# Fitting a minibinder to a Uma2 family endonuclease

A lone histidine stands out in the site we study here, set on a strand amid threonines, prolines and aliphatic side chains. The target is a Uma2 family endonuclease from Bacteroidota, possibly one domain of it, and the binder is a helical protein of 72 residues. All structures and binding effects here are model predictions, not experimental findings.

Target sequence: MPGKNHNRIQHRLNVELAKRYDQQYDFLPEQDLELPTGRAVPDLAIYPNLTYDWMKDTVRMTDPPLTTIEILSPRQALTDLTDKIQAVYFPAGVKSCWIVIPPLQTVHILTPDQPIATFTSGLITDPATGISLNLEGIFK

Starting binder: MEETEEELEQLFRIVKELIKLMEGEAEDPEEKKIVEDAEKELAKLMKNGGNYEKIKKFLRRFFEKFKKYREQ

Here is the predicted structure of the unmutated complex.
């Protein structure tokens, strides 16, 4: 169950990403996924721009997102997120996964075949996608 | 800002988990040395009564060392 800080960061992520990338990507909060590798609900799912039929909804997406973002909650262990990334997201074809750690104010970007990229300040850049934003825009 | 003991304990727990994640990323003896030194430094920080700002500085130094070694 997300708290005030978690919800704020989710909001800030959407604002900062959409300002730069709304013409290229859709940012779907709390999107239910039914991937071949398992079910999951990332805090944010990033897709290339999708088409929508407002009369006909898709509740569970079966196509993997390009990127998932997970915000570590106080009751989770970091391994809860890294296990999900390795067992569900990467095998399904997700290109990158962000872990946001609110009390440390850090962002960590995991990719299947590269070292973890860790950001403690300044410009975040996803090595798989080139998506970027300032870390300080998330924690405000 | 004044942190409670419970808040500091949570921060240290998360930092320990993060260092352990980076230990799994360490592939050669020098990277493993960076992780080992960080664990010792963290233990000292915990013993000496660290605070939020000291923890942030510790993490920045740790990740800068890791990144700088890989850029060589």
């Amino acid at each position: 169950m997300p708290g005030k800080n978690h919800n704020r960061i989710q909001h800030r992520l959407n604002v900062e990403l959409a300002k730069r990338y709304d013409q290229q990507y859709d940012f779907l909060p709390e999107q239910d996924l039914e991937l071949p590798t398992g079910r999951a609900v990332p805090d944010l799912a990033i897709y290339p721009n999708l088409t929508y039929d407002w009369m006909k909804d898709t509740v569970r997406m079966t196509d993997p997102p390009l990127t998932t973002i997970e915000i570590l909650s106080p009751r989770q262990a970091l391994t809860d997120l890294t296990d999900k990334i390795q067992a569900v997201y990467f095998p399904a074809g997700v290109k990158s996964c962000w872990i946001v750690i609110p009390p440390l104010q850090t962002v960590h970007i995991l990719t299947p075949d590269q070292p973890i990229a860790t950001f403690t300040s300044g410009l975040i850049t996803d090595p798989a996608t080139g998506i970027s934003l300032n870390l300080e825009g998330i924690f405000k | 800002m004044e942190e409670t003991e419970e808040e500091l304990e949570q921060l240290f727990r998360i930092v320990k988990e993060l260092i352990k994640l980076m230990e799994g990323e360490a592939e050669d003896p020098e990277e493993k040395k960076i992780v080992e030194d960080a664990e010792k430094e963290l233990a000292k920080l915990m013993k000496n009564g660290g605070n939020y700002e000291k923890i942030k500085k510790f993490l920045r130094r740790f990740f800068e060392k890791f990144k700088k070694y890989r850029e060589q």

Each round applies two changes to the reference, the best design so far. Residues cited with numbers of 72 or above are the target's, and the rest are the binder's. The binder meets the target with helices 1 and 3.

## 1. Positions 15 and 31

We begin with V to S at position 15 and E to Q at position 31. V15, on helix 1, rests against the target's L104, while E31, on helix 2, has no stable contact. The pair is predicted to make a better binder and becomes the reference. Neither new residue holds a contact, so the gain is unexplained, though the V15 contact appears dispensable.

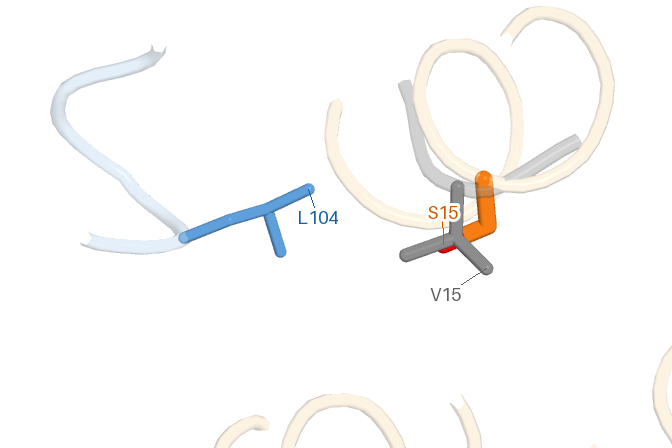
V to S at position 15 near L104, with the old side chain gray, the new one orange and the target's residues blue. In every panel, a dashed line is a polar contact in that particular model; the text follows the consensus of the predictions, so the two can differ.

## 2. Positions 11 and 63

Next come L to M at position 11 and F to E at position 63. L11 grazes P103 and L104, and F63 lies against H108 and T118. This is likely a major setback. M11 packs more firmly, but E63 loses H108 and the binder's L18 loses I101. A carboxylate may be a poor substitute for a ring covering these strands.

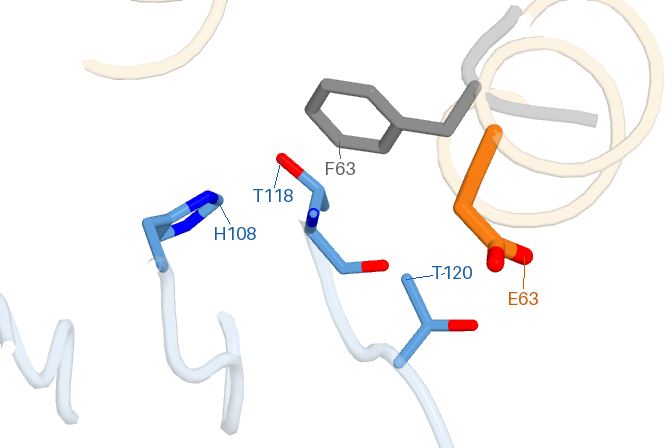
F to E at position 63, with H108, T118 and T120.

## 3. Positions 2 and 59

The changes are E to K at position 2, a loop residue without steady contacts, and L to M at position 59, which leans on L104. The result is a stronger predicted hit and the new reference. M59 keeps L104, which L11 now engages as I14 lets go, and R60 hydrogen-bonds to its backbone. Flexible methionine may help the helices settle, though K2 could also contribute.

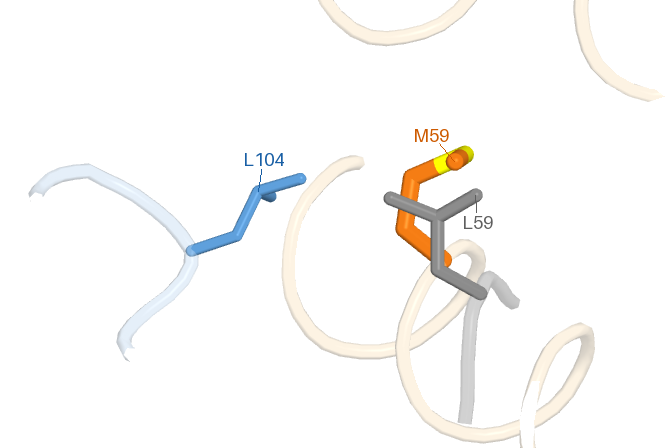
L to M at position 59, beside L104.

## 4. Positions 11 and 64

We try L to Y at position 11 and E to L at position 64. L11 sits against P103 and L104, while E64 only brushes T120. In the model, these changes disfavor binding. Y11 keeps P103 but loses L104, and L64 remains marginal. The ring may fit this spot less well than leucine.

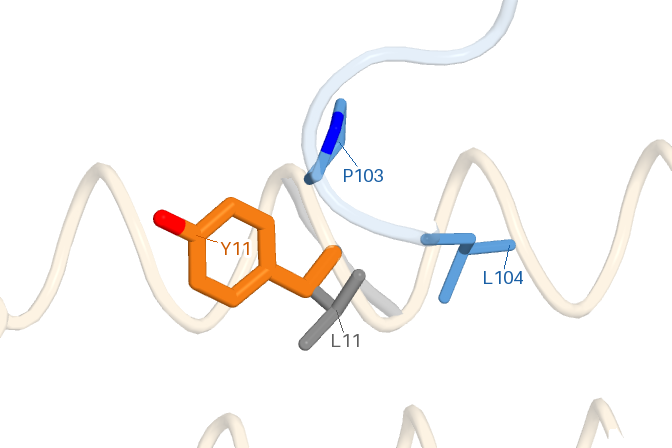
L to Y at position 11, with P103 and L104.

## 5. Positions 63 and 67

Now take F to Y at position 63 and K to V at position 67. F63 covers T106, H108, T118 and T120, and K67 skims T118 and F119. The model suggests lower affinity than before. Y63 loses T106, and V67 holds no contact. The added hydroxyl may be awkward here, or the lysine may be missed.

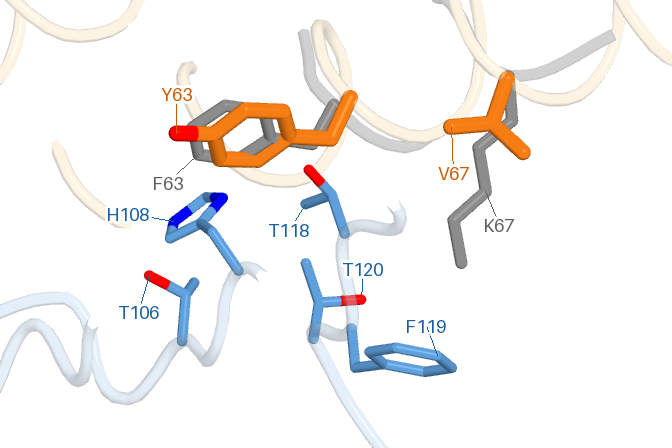
F to Y at position 63 and K to V at position 67, with T106, H108, T118, F119 and T120.

## 6. Positions 10 and 60

This round brings Q to E at position 10 and R to V at position 60. Q10 grazes P74, while R60 hydrogen-bonds to the backbones of L104, Q105 and T120 and rests on T120. The pair makes a better predicted binder and is carried forward as the reference.

E10 hydrogen-bonds to the R75 backbone, and V60 keeps only the T120 packing. A negative charge may suit the neighborhood of R75. Notice that the arginine's hydrogen bonds can go: exposed ones compete with water and often bring little net gain.

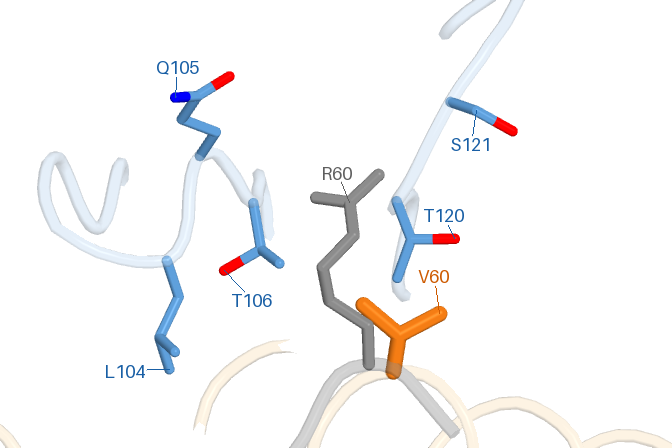
R to V at position 60, with L104, Q105 and T120.

## 7. Positions 19 and 70

Consider I to L at position 19 and R to Q at position 70. I19 has no stable contact, while R70 lies on P115 and hydrogen-bonds to the I116 backbone. This is likely a wash, and the reference stays. L19 remains out of contact and Q70 preserves both interactions, suggesting that the positive charge is optional.

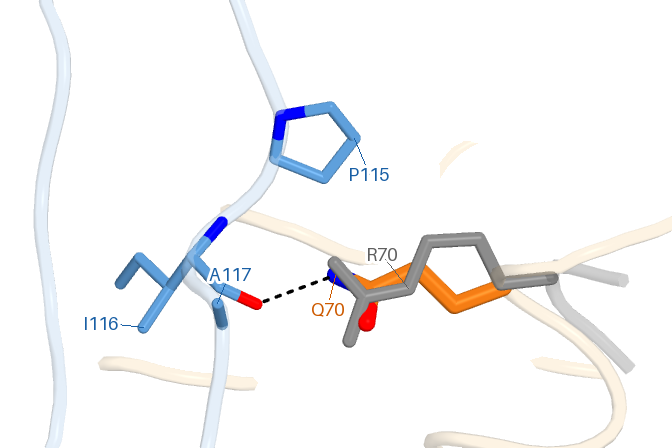
R to Q at position 70, with P115 and I116.

## 8. Positions 17 and 21

Helix 1 receives E to Y at position 17 and L to M at position 21. E17 rests on L78 and hydrogen-bonds to its backbone, and L21 touches L78, T82 and I116. The result is a weaker predicted hit. Y17 reaches T79 and hydrogen-bonds to T82 but gives up the backbone bond, while M21 keeps only I116. The new contacts apparently do not repay the lost grip on L78.

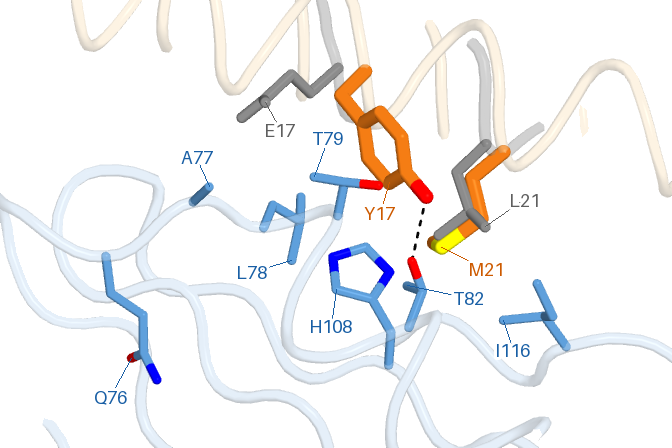
E to Y at position 17 and L to M at position 21, with L78, T79, T82 and I116.

## 9. Positions 18 and 21

Here we make L to D at position 18 and L to R at position 21. L18 nestles against L78, I101 and H108, beside L21 on L78, T82 and I116. These changes are predicted to disfavor binding strongly. The model cannot place this binder reliably, so we have no new contacts to read. Burying charges in a largely hydrophobic patch is the probable cost.

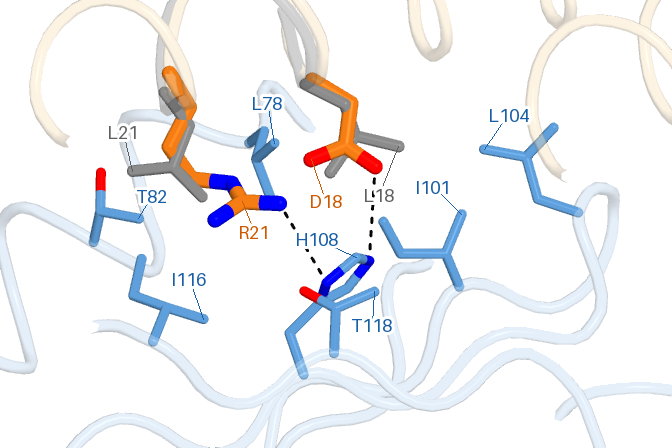
L to D at position 18 and L to R at position 21, with L78, T82, I101, H108 and I116.

## 10. Positions 11 and 56

We pair L to Y at position 11 with K to I at position 56. Both old residues touch L104, and L11 also meets P103. The model suggests much lower affinity. Y11 again loses L104, while I56 retains it. The drop exceeds that of round 4, hinting that isoleucine carries its own cost, although the backgrounds differ.

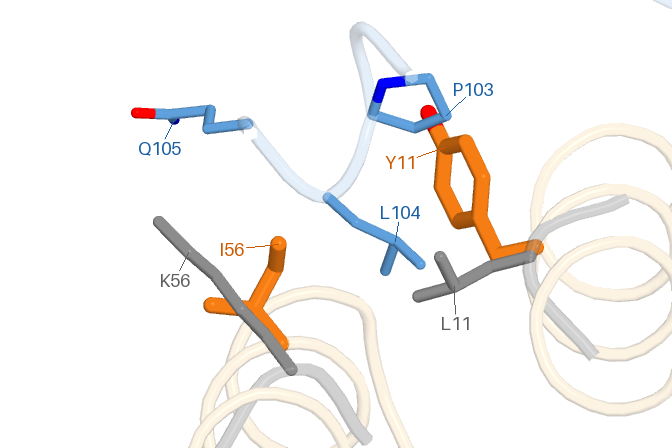
L to Y at position 11 and K to I at position 56, with P103 and L104.

## 11. Positions 15 and 70

The changes are S to Y at position 15 and R to L at position 70. S15 brushes L104, and R70 holds P115 and the I116 backbone. Together they make a far poorer predicted binder. L70 keeps P115 but has no side-chain donor for the hydrogen bond. Y15 finds no partner, and L11 and K56 both lose L104, so its bulk may disturb nearby packing.

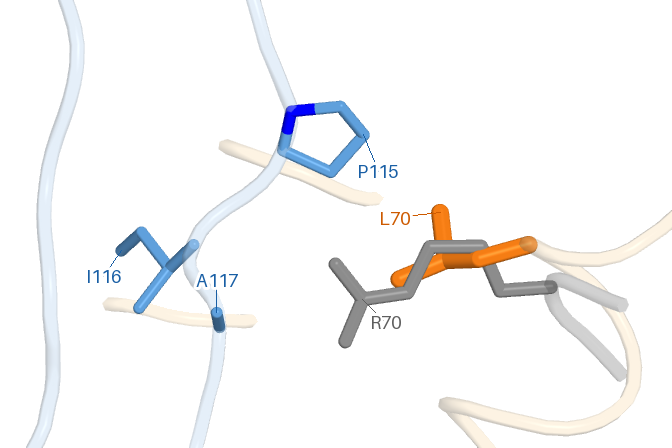
R to L at position 70, with P115 and I116.

## 12. Positions 14 and 56

Next are I to F at position 14 and K to Y at position 56. I14 contacts L72 and P103, and K56 lies along L104. This is likely a large setback. Both rings keep those contacts, and F14 adds P74. The contacts do not explain the loss, though crowding is possible.

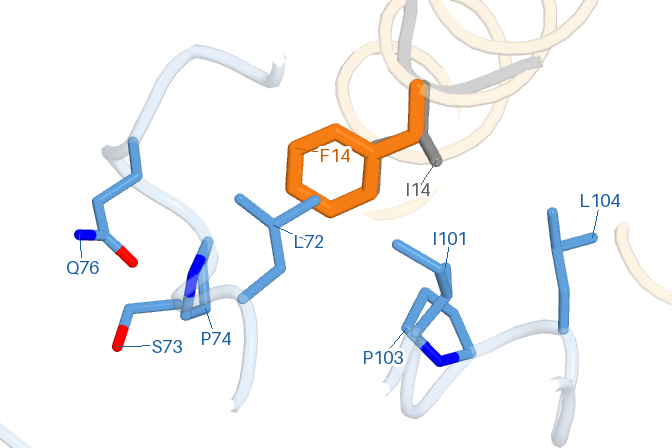
I to F at position 14, with L72, P74 and P103.

## 13. Positions 25 and 63

We test E to L at position 25 and F to L at position 63. E25 rests on I116 and hydrogen-bonds to its backbone, while F63 spans H108, T118 and T120. The predicted hit is weaker than the reference. L63 keeps the same partners, but L25 cannot make the hydrogen bond, and L21 slips off I116. The lost bond or the smaller surface at 63 could be responsible.

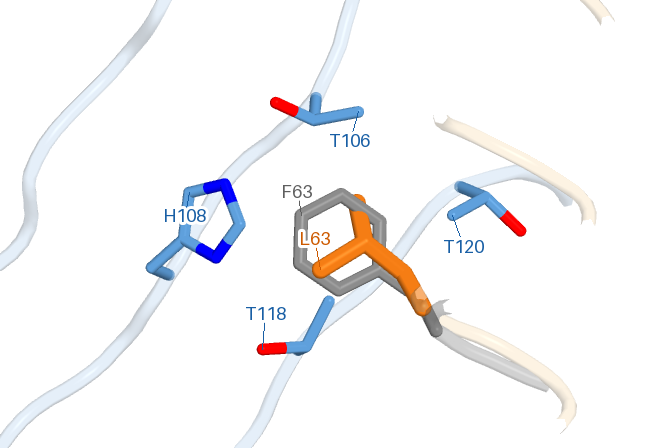
F to L at position 63, with H108, T118 and T120.

## 14. Positions 63 and 70

Now come F to V at position 63, over H108, T118 and T120, and R to E at position 70, on P115 and I116. The pair is expected to disfavor binding. V63 falls short of H108, and E70 only grazes I116. Unlike arginine or glutamine, a carboxylate cannot donate a hydrogen bond, which may add to the cost.

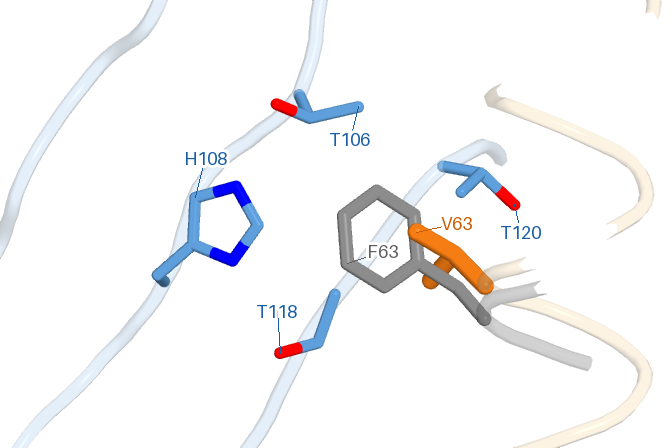
F to V at position 63, with H108, T118 and T120.

## 15. Positions 6 and 60

Take E to Q at position 6, which has no lasting contact, and V to T at position 60, which sits on T120. The model leaves affinity about where it was, so we keep the reference. Q6 skims R75, and T60 retains T120. Threonine and valine share a branched shape, which may matter more here than polarity.

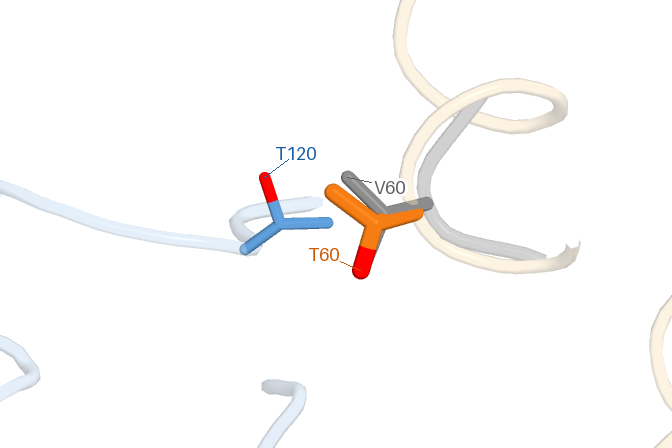
V to T at position 60, beside T120.

## 16. Positions 25 and 63

We make E to M at position 25, which anchors to I116, and F to A at position 63, which covers H108, T118 and T120. The predicted result is a much poorer binder. M25 adds L110 but forfeits the backbone bond, while A63 loses H108 and scarcely reaches the threonines. Removing the ring probably leaves a gap over the strands.

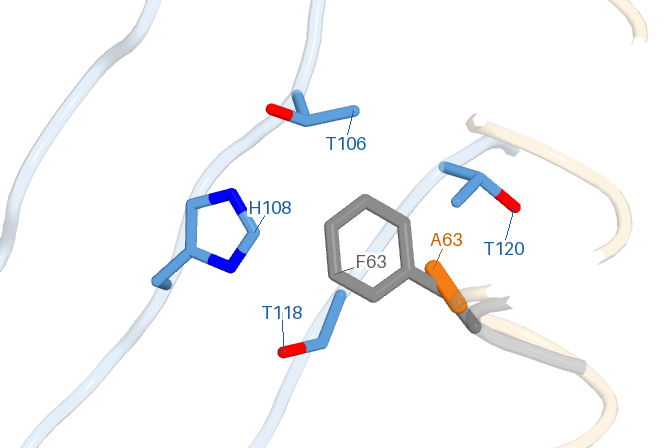
F to A at position 63, with H108, T118 and T120.

## 17. Positions 10 and 25

This round has E to W at position 10 and E to I at position 25. The glutamates hydrogen-bond to the backbones of R75 and I116, respectively. This is likely a setback. W10 spreads over L72 through R75 and P103 and bonds to the Q76 backbone, while I25 meets P115 and I116. Both original bonds vanish, however, and L18 loses I101 and L21 loses L78. Bulk at the edge may loosen the center.

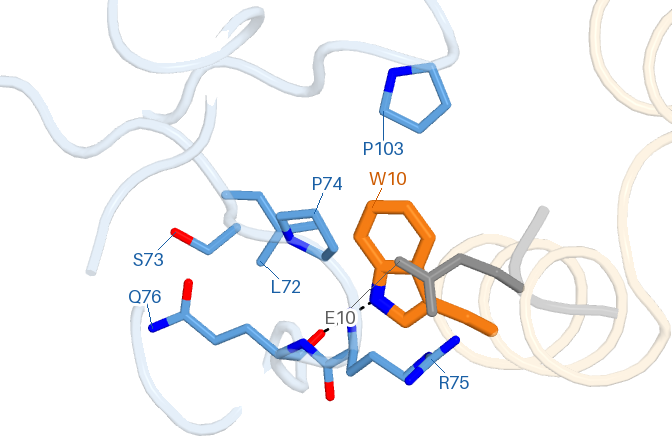
E to W at position 10, with L72 through Q76 and P103.

## 18. Positions 56 and 64

The changes are K to T at position 56, against L104, and E to L at position 64, lightly touching T120. They give a weaker predicted hit. T56 keeps L104, and L64 drifts out of contact, which explains little. Every pair replacing K56 or E64 has fared worse, perhaps because these charged, helix-friendly residues support helix 3.

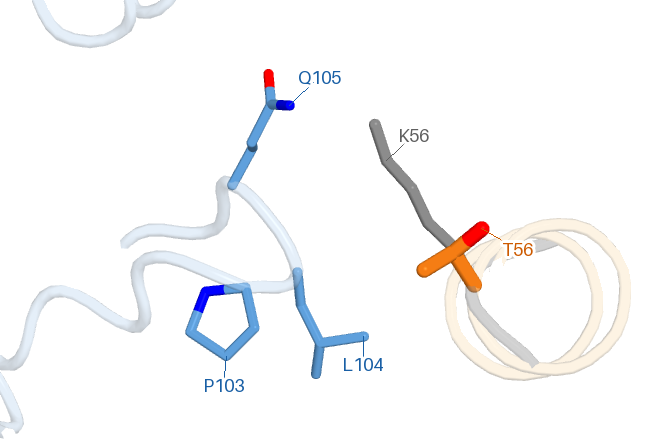
K to T at position 56, with P103, L104 and Q105.

## What the target wants

The best design is the reference from round 6, which carries the changes of rounds 1, 3 and 6. It is predicted to bind far better than the start, with a confidently modelled interface.

Final binder: MKETEEELEELFRISKELIKLMEGEAEDPEQKKIVEDAEKELAKLMKNGGNYEKIKKFMVRFFEKFKKYREQ

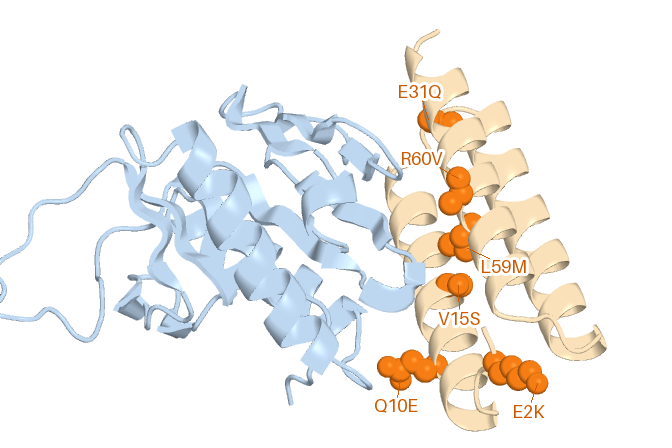
The final complex, with the target pale blue, the binder pale orange and side chains that differ from the start as orange spheres.

Because changes come in pairs, preferences at single positions are inferences. The predictions favor an aliphatic face on helix 1: L11 and I14 around the target's P103, and L18 and L21 across L78, I101 and I116. On helix 3 they favor phenylalanine at 63 over H108 and T118, K56 and M59 against L104, and a small branched residue at 60 on T120.

Around this core, the favored design hydrogen-bonds to the target's backbone: E10 to R75, R13 to Q76, E17 to L78, E25 to I116 and Y52 to P103. Position 70 appears to want a donor for I116, either arginine or glutamine.

The predictions argue against charges at 18 and 21, aromatic rings at 11, 14, 15 and 56, any tested replacement of F63, and trading the polar anchors for hydrophobic bulk, even when that bulk touches more of the target.